The starting design was an 87-residue helical minibinder against a phage head-tail adapter protein from a Chloroflexota bacterium. All structures and outcomes described here came from computation, and none was measured.

Target sequence: MKSGMRLYIKKMIRTYGQSVKRKKRVKHEDNGEVYYTYTDEEPVRGQFSQLTALDQAVNRWGVPVEADYIGTFLPGTEIYEGDLLYIDNAWYEVVNIMYRRTSGEVDYIEVLLRKRK

Starting design: MEKKEAVKEADELIKLLEDADAEEALDIFAALRMFSFLFRSKFPEVREELEEVLKLASEFEEDVKKNGSGDTSAIIKLIKKIKKALQ

Computed backbone of the complex, before any changes:
Amino acid sequence: MKSGMRLYIKKMIRTYGQSVKRKKRVKHEDNGEVYYTYTDEEPVRGQFSQLTALDQAVNRWGVPVEADYIGTFLPGTEIYEGDLLYIDNAWYEVVNIMYRRTSGEVDYIEVLLRKRK
Amino acid sequence: MEKKEAVKEADELIKLLEDADAEEALDIFAALRMFSFLFRSKFPEVREELEEVLKLASEFEEDVKKNGSGDTSAIIKLIKKIKKALQ
Repeated sequence: MKSGMRLYIKKMIRTYGQSVKRKKRVKHEDNGEVYYTYTDEEPVRGQFSQLTALDQAVNRWGVPVEADYIGTFLPGTEIYEGDLLYIDNAWYEVVNIMYRRTSGEVDYIEVLLRKRK
Repeated sequence: MEKKEAVKEADELIKLLEDADAEEALDIFAALRMFSFLFRSKFPEVREELEEVLKLASEFEEDVKKNGSGDTSAIIKLIKKIKKALQ
């Protein structure tokens, strides 16, 4: 059974989310050498909030991760570690991903985003 | 984004917080962060109150971590104050 707070969170993502450009990271292995490329830009919808010092205290990852935004997404959204998102005139990398679940079912997806250099 | 939307979201959030328990702590913080961030820049008359909501949410999370429980009543009171100011 889903909590009322989780249903509220999903509604907030759905209602107040925004569409941003996304490049998917693609891993290649060639002669033992690993390198990455990115797909063309495609839209992805989520809710994005700047990470503050206060957010570190409640981060389920339990350790500080250098990150600038938290993104939240509805279930079924294709978003993976290494993907790039265009937010606030800059590219950000997905550096961590957590699936928030009820009885094995994903209710929403939470990611940490770090500004790309 | 209109004041009516913020009041509606505040009403729903108050009801959920009245029934919330410690096991929902991370979800409570996520909901309060979204509420604060979405409306803070839009309604400067309640900006300080919205920032205080996040501070109280952090204190609630620390209480749950340390004690296994926390109290949302101060958060509820502040959201009611924000709601009234936007009506």

The binder's first two helices lay against the target helix spanning Gly4 to Tyr16. On binder helix 1, Leu13, Leu16 and Leu17 gathered around target Met5 and Tyr8, while Glu9 and Glu12 paired with target Lys11. On helix 2, Asp27 and Arg33 formed salt bridges with target Arg6 and Glu110, respectively, and Met34 touched target Ile9, Ile13 and Thr72.

## Variant 1

The p.Met1Ile/p.Phe29Leu/p.Phe37Leu variant was predicted to bind far worse than the start. Binder Ile1 still touched target Tyr16, but Leu29 lost the phenylalanine's contact with target Val58. The binder shifted, with Leu37 making backbone hydrogen bonds to target Gln47 and Ser49 while helix 1 lost contacts with target Met5 and Tyr8.

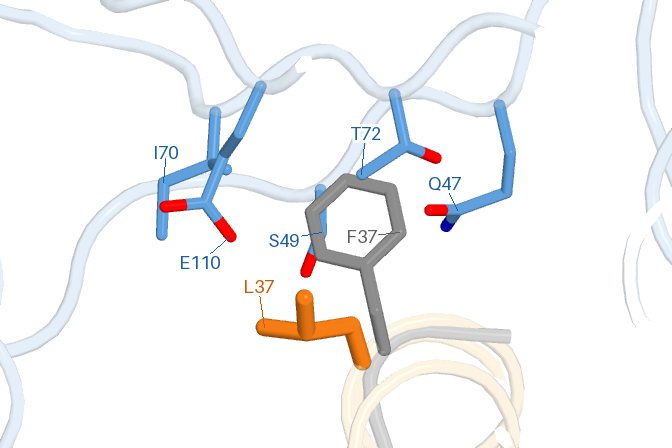
The p.Phe37Leu change near target Gln47, Ser49 and Ile70, with the old binder overlaid on the new pose (old side chain gray, new orange, target residues blue). These views use one predicted model apiece and draw its polar contacts as dashes; some don't hold up in repeat predictions, and the text doesn't count them.

## Variant 2

Predicted binding was essentially unchanged by p.Glu9Asp/p.Met34Ile/p.Glu62Lys, and the start remained the running best. In a shifted pose, binder Asp9 kept the hydrogen bonds to target Tyr8 and Tyr16 but lost the Lys11 salt bridge. Of the methionine's partners, binder Ile34 retained only target Ile13. Position 62 made no lasting contact.

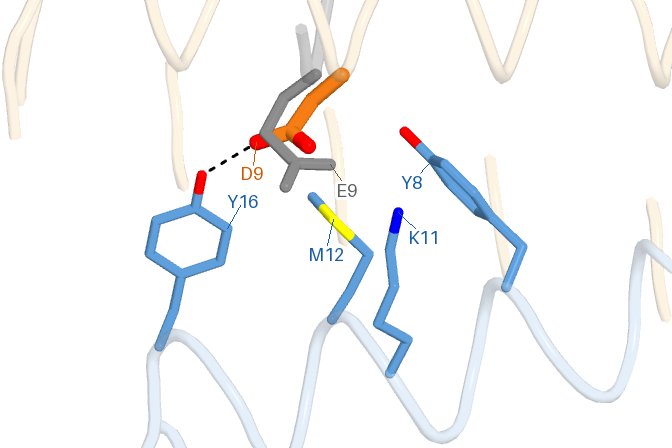
The p.Glu9Asp change beside target Tyr8, Lys11, Met12 and Tyr16.

## Variant 3

The changes p.Glu12Asp/p.Ala31Tyr/p.Phe39Trp were expected to hurt severely. The binder could not be placed reliably. Its Ala31 had sat against target Met5 and Tyr8, where a tyrosine may not fit, although the other changes could also have contributed.

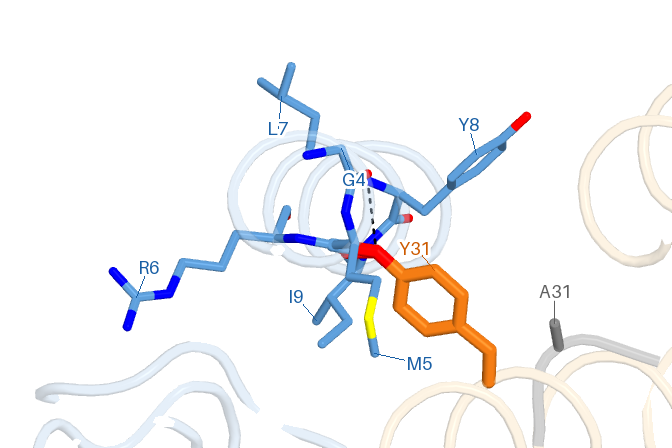
The p.Ala31Tyr change beside target Met5, Tyr8 and Ile9.

## Variant 4

With p.Phe29Met/p.Met34Tyr/p.Leu54Trp, the design was predicted to bind far worse. Again, no dependable pose emerged. A rigid ring may suit the site at target Ile9 and Ile13 poorly compared with the binder's flexible Met34, but the ring that touched target Val58 was removed at the same time.

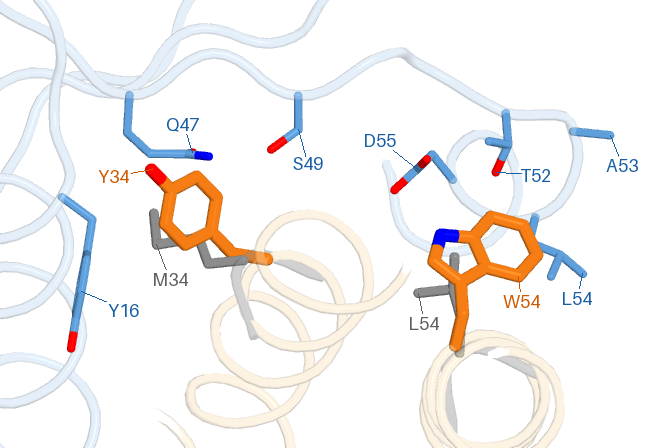
The p.Met34Tyr/p.Leu54Trp changes, overlaid on the earlier pose, near target Tyr16, Gln47, Leu54 and Asp55.

## Variant 5

The combination p.Glu9Asp/p.Phe35Gln/p.Glu62Tyr was expected to hurt greatly. Binder Asp9 held target Lys11 and Tyr16 but left Tyr8 and Met12, and Gln35 hydrogen-bonded to target Tyr8. Since Asp9 had been tolerated in variant 2, the loss of the binder's Phe35 ring was a plausible cause, though it had only grazed the target.

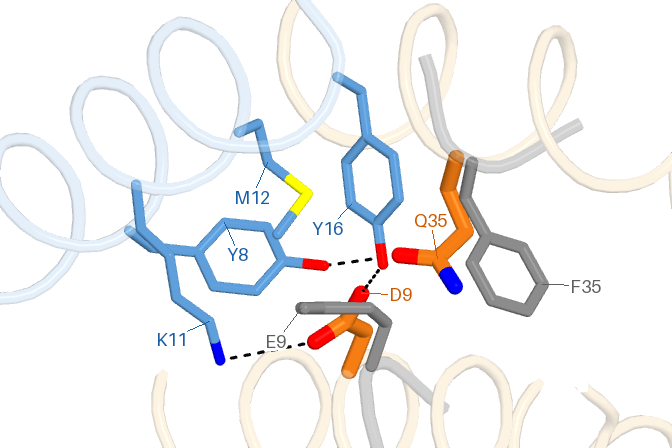
The p.Glu9Asp/p.Phe35Gln changes around target Tyr8, Lys11, Met12 and Tyr16.

## Variant 6

The p.Glu12Asn/p.Leu13Glu design was predicted to bind much worse. Neutral binder Asn12 gave up the salt bridge to target Lys11. Binder Glu13 hydrogen-bonded to target Tyr8 but lost Met5, and the pose moved. A carboxylate was probably a poor replacement for leucine on this hydrophobic patch.

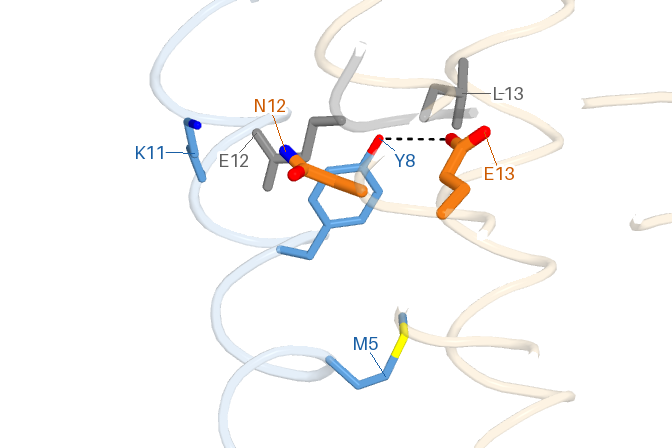
The p.Glu12Asn/p.Leu13Glu changes facing target Met5, Tyr8 and Lys11.

## Variant 7

Introducing p.Glu9Arg/p.Leu16Lys/p.Phe37Lys was expected to hurt badly. Binder Arg9 put a positive charge beside target Lys11, presumably turning attraction into repulsion, and Lys16 lost touch with target Gly4. A new salt bridge from binder Lys37 to target Asp55 apparently did not compensate.

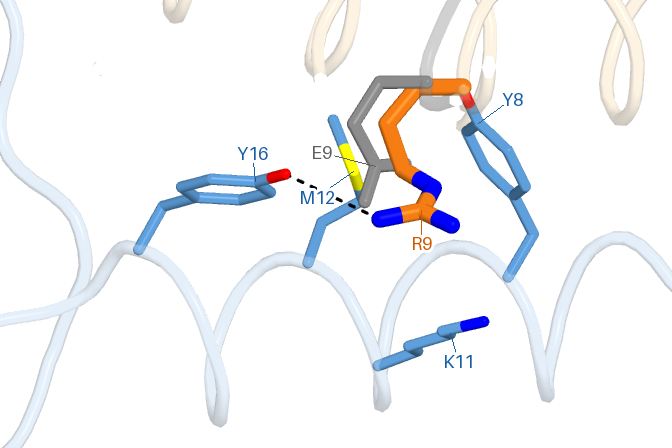
The p.Glu9Arg change beside target Tyr8, Lys11, Met12 and Tyr16.

## Variant 8

The p.Glu5Ile/p.Glu12Tyr/p.Met34Tyr variant was predicted to bind far worse. Binder Ile5 gained contact with target Tyr16, but Tyr12 could not form the salt bridge to target Lys11. Binder Tyr34 touched only target Thr72, leaving Ile9 and Ile13, consistent with the poor fit suspected in variant 4.

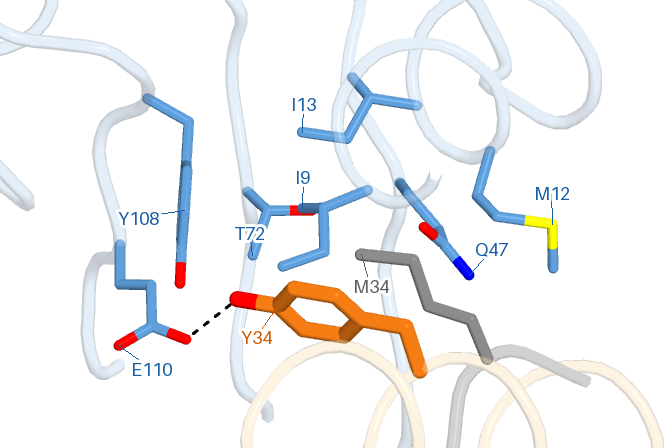
The p.Met34Tyr change near target Ile9, Ile13 and Thr72.

## Variant 9

The changes p.Asp19Asn/p.Leu54Ile/p.Ser69Lys were expected neither to help nor to hurt, so the start was retained. Binder positions 19 and 69 had no stable contacts, and position 54 merely brushed the target before and after.

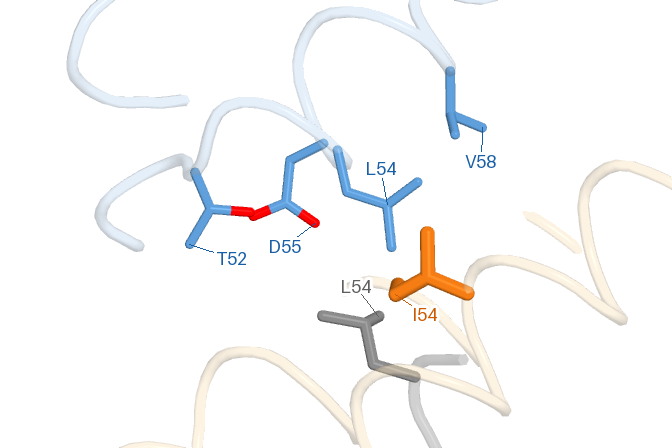
The p.Leu54Ile change near target Leu54, Asp55 and Val58.

## Variant 10

The p.Arg33Ile/p.Met34Ile design was predicted to bind about as well as the start and was not kept. Binder Ile33 lost the salt bridge to target Glu110 and, in a shifted pose, rested against target Arg60. Binder Ile34 still reached target Ile9 and Ile13, suggesting that an aliphatic side chain could stand in for methionine.

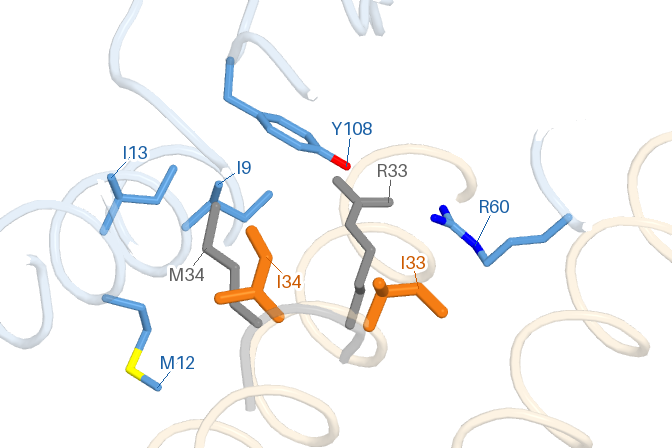
The p.Arg33Ile/p.Met34Ile changes near target Ile9, Ile13, Arg60 and Tyr108, with the old binder overlaid on the new pose.

## Variant 11

The p.Leu26Glu/p.Ser41Asp variant was predicted to bind better and became the running best. Binder Leu26 had leaned on target Arg60, whereas Glu26 formed a salt bridge with target Arg100. An acid may suit this arginine-bearing surface better than leucine. Binder Asp27 traded its hydrogen bond with target Tyr108 for one with Ser3. Binder Asp41 made no persistent contact, but its contribution was not tested separately.

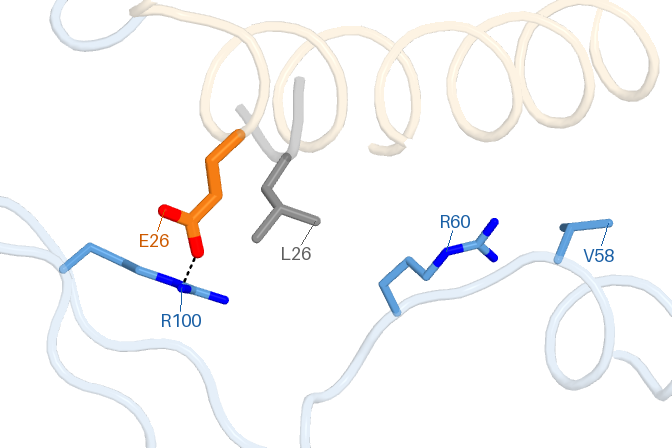
The p.Leu26Glu change near target Val58, Arg60 and Arg100.

## Variant 12

Adding p.Glu9Asp/p.Phe37Arg/p.Leu38Ile was expected to help, and this design became the running best. Binder Asp9 preserved all the glutamate's contacts. Arg37 stayed against target Ser49 and Ile70 while releasing Leu51 and Asp55. Binder Ile38 reached target Met12 and Gln47 as well as Tyr16, and the neighboring Phe39 settled onto target Met12 and Tyr16.

This fuller hydrophobic packing may explain the gain, though no change was isolated. The salt bridge from binder Glu26 did not persist in this model.

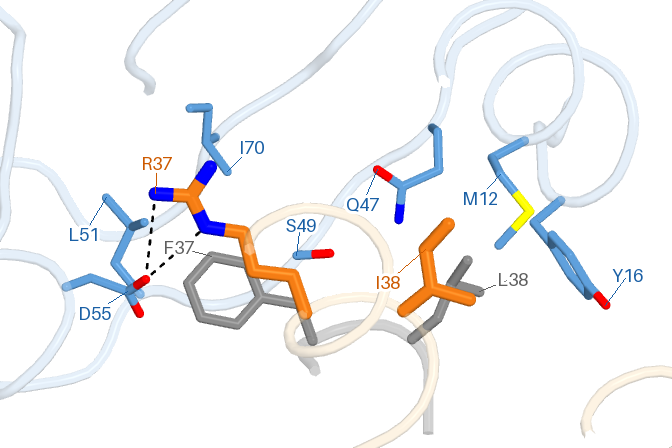
The p.Phe37Arg/p.Leu38Ile changes against target Met12, Tyr16, Gln47, Ser49 and Ile70.

## Variant 13

Relative to variant 12, p.Glu26Leu/p.Asp27Leu/p.Arg33Ile was predicted to bind worse. Both new leucines touched target Thr102, but binder Leu27 could not reproduce the hydrogen bond to target Ser3 or the salt bridge to Arg6. Binder Ile33 lost the pairing with target Glu110. The added nonpolar contact seemed not to repay these losses.

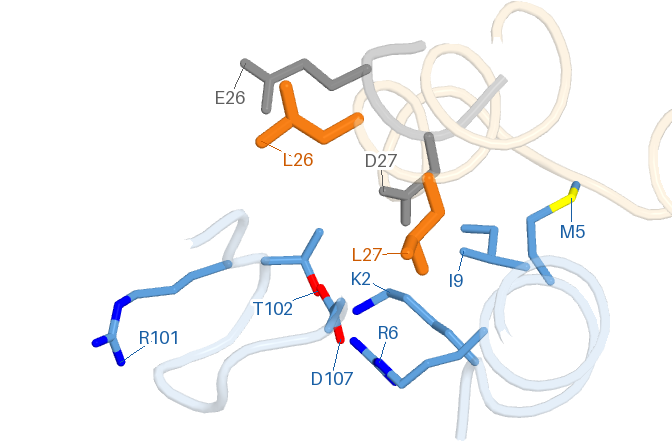
The p.Glu26Leu/p.Asp27Leu changes near target Met5, Arg6 and Thr102.

## Variant 14

The p.Asp9Ile/p.Glu12Trp pair was expected to hurt. Binder Ile9 lay against target Tyr8 and Met12, and Trp12 against target Leu7, Tyr8 and Lys11. However, the salt bridges to Lys11 and the hydrogen bonds to Tyr8 and Tyr16 disappeared, suggesting that this edge of the target favored acids over bulk.

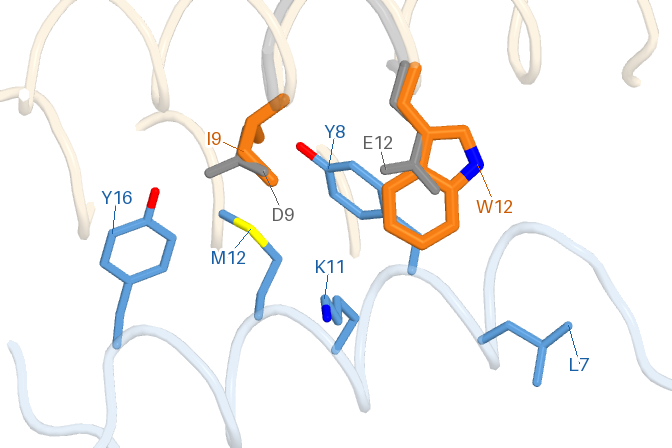
The p.Asp9Ile/p.Glu12Trp changes along target Leu7, Tyr8, Lys11, Met12 and Tyr16.

## Variant 15

With p.Ala31Gly/p.Leu54Ile, predicted binding stayed about level, and variant 12 remained the running best. Binder Gly31 only skimmed target Met5 and Ile9, where alanine had packed. Binder Ile54 kept target Leu54 but lost Asp55 and Val58. Those contacts appeared dispensable.

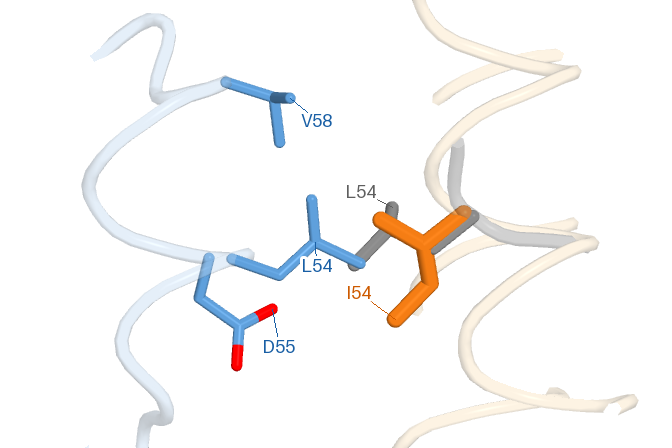
The p.Leu54Ile change opposite target Leu54, Asp55 and Val58.

## Variant 16

The p.Glu26Leu/p.Asp27Leu/p.Ser36Ala variant was predicted to bind worse. Binder Leu27 touched target Lys2, Met5, Ile9 and Asp107 in place of the polar links to Ser3 and Arg6, and positions 26 and 36 made no lasting contact. Because binder Arg33 was retained here, the result pointed to the leucine pair shared with variant 13.

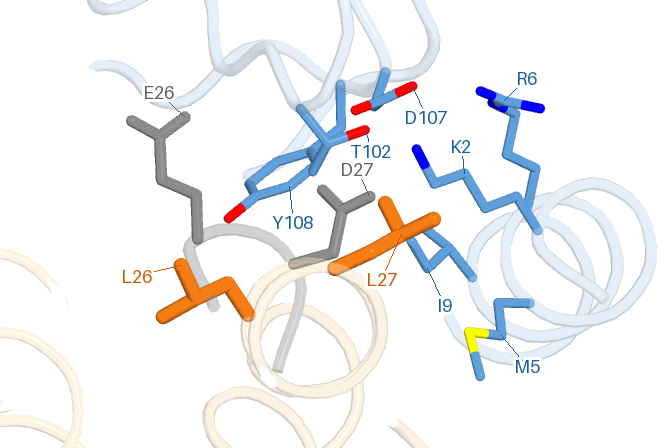
The p.Glu26Leu/p.Asp27Leu changes near target Lys2, Met5, Arg6 and Asp107, with the old binder overlaid on the new pose.

## Variant 17

The changes p.Asp11Glu/p.Ile28Ser were expected to make little difference and were not carried forward. Binder position 11 stayed out of contact, and Ser28 largely withdrew from target Met5. New contacts from binder Glu24 to target Ser3 and Gly4 may have offset this.

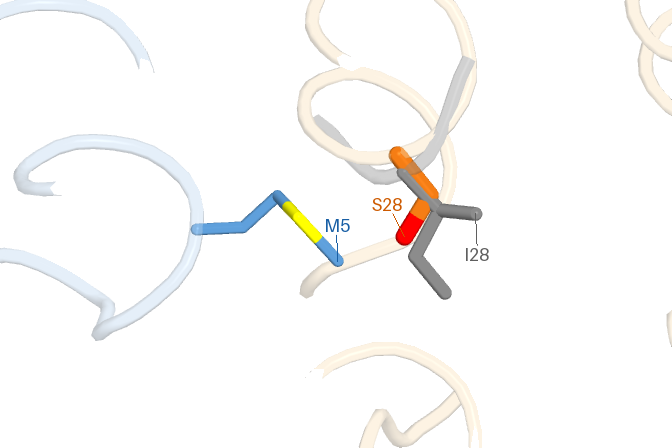
The p.Ile28Ser change beside target Met5.

## Variant 18

The p.Asp11Glu/p.Leu17Ile/p.Ile82Ala design was predicted to bind worse. Binder Ile17 scarcely reached target Met5, which leucine had contacted. Position 82 did not touch the target, but shrinking it may have loosened the binder's own fold. Either seemed a likelier cause than Glu11, which variant 17 had tolerated.

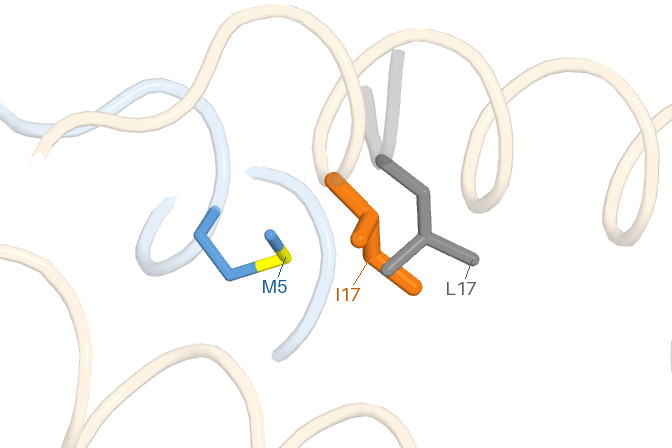
The p.Leu17Ile change beside target Met5.

## Variant 19

The combination p.Ala20Ile/p.Ser58Gln/p.Glu62Gln was expected to hurt. Binder Gln58 still touched target Val58 but lost the serine's hydrogen bond to Arg60, and Gln62 removed a negative charge near that arginine. Binder Phe29 also left target Arg60, while Ile20 added no firm contact. A weaker hold on Arg60 was a plausible explanation.

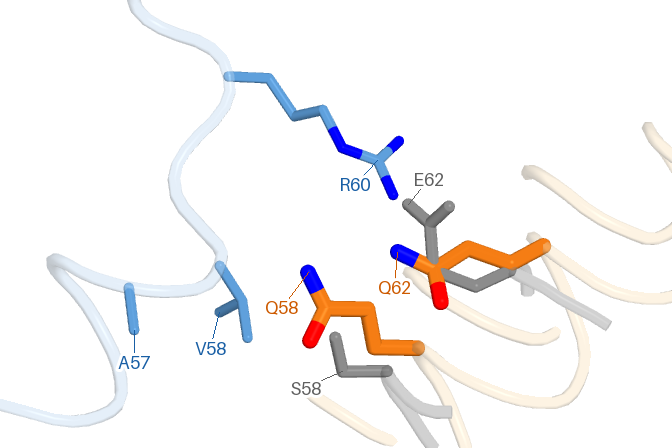
The p.Ser58Gln/p.Glu62Gln changes near target Ala57, Val58 and Arg60.

## The resulting design

Variant 12 was the best overall, carrying p.Glu9Asp/p.Leu26Glu/p.Phe37Arg/p.Leu38Ile/p.Ser41Asp. It was predicted to bind far better than the start, with a confidently modelled interface.

Final sequence: MEKKEAVKDADELIKLLEDADAEEAEDIFAALRMFSRIFRDKFPEVREELEEVLKLASEFEEDVKKNGSGDTSAIIKLIKKIKKALQ

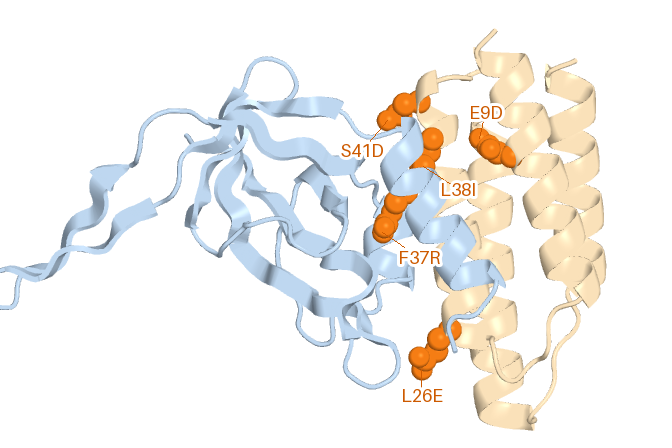
The final complex, with the target pale blue, the binder pale orange and the side chains that differ from the start as orange spheres.

## What the predictions favored

Because changes were always made in groups, preferences at single positions remained inferences. The predictions favored hydrophobic cover for the target helix: leucines at binder positions 13, 16 and 17 around target Met5 and Tyr8, a small residue at 31, methionine or isoleucine at 34 against target Ile13, and Ile38 and Phe39 over target Met12 and Tyr16.

Around that core, they favored acids at binder positions 9 and 12 for target Lys11, and Asp27 for target Ser3 and Arg6. Glu26 was preferred to leucine, although its salt bridge was not consistent. Binder Phe29 and Ser58 engaged target Val58 and Arg60, supported by salt bridges from binder Glu61 to target Arg60 and from Arg40 to target Asp55. Binder Arg37 suited target Ser49 and Ile70, while the link from Arg33 to target Glu110 was not always needed.

The predictions disfavored designs with tyrosine at binder positions 31 or 34, charges at 13 or 16, a positive charge facing target Lys11, or hydrophobic replacements for the acids at 9, 12, 26 and 27.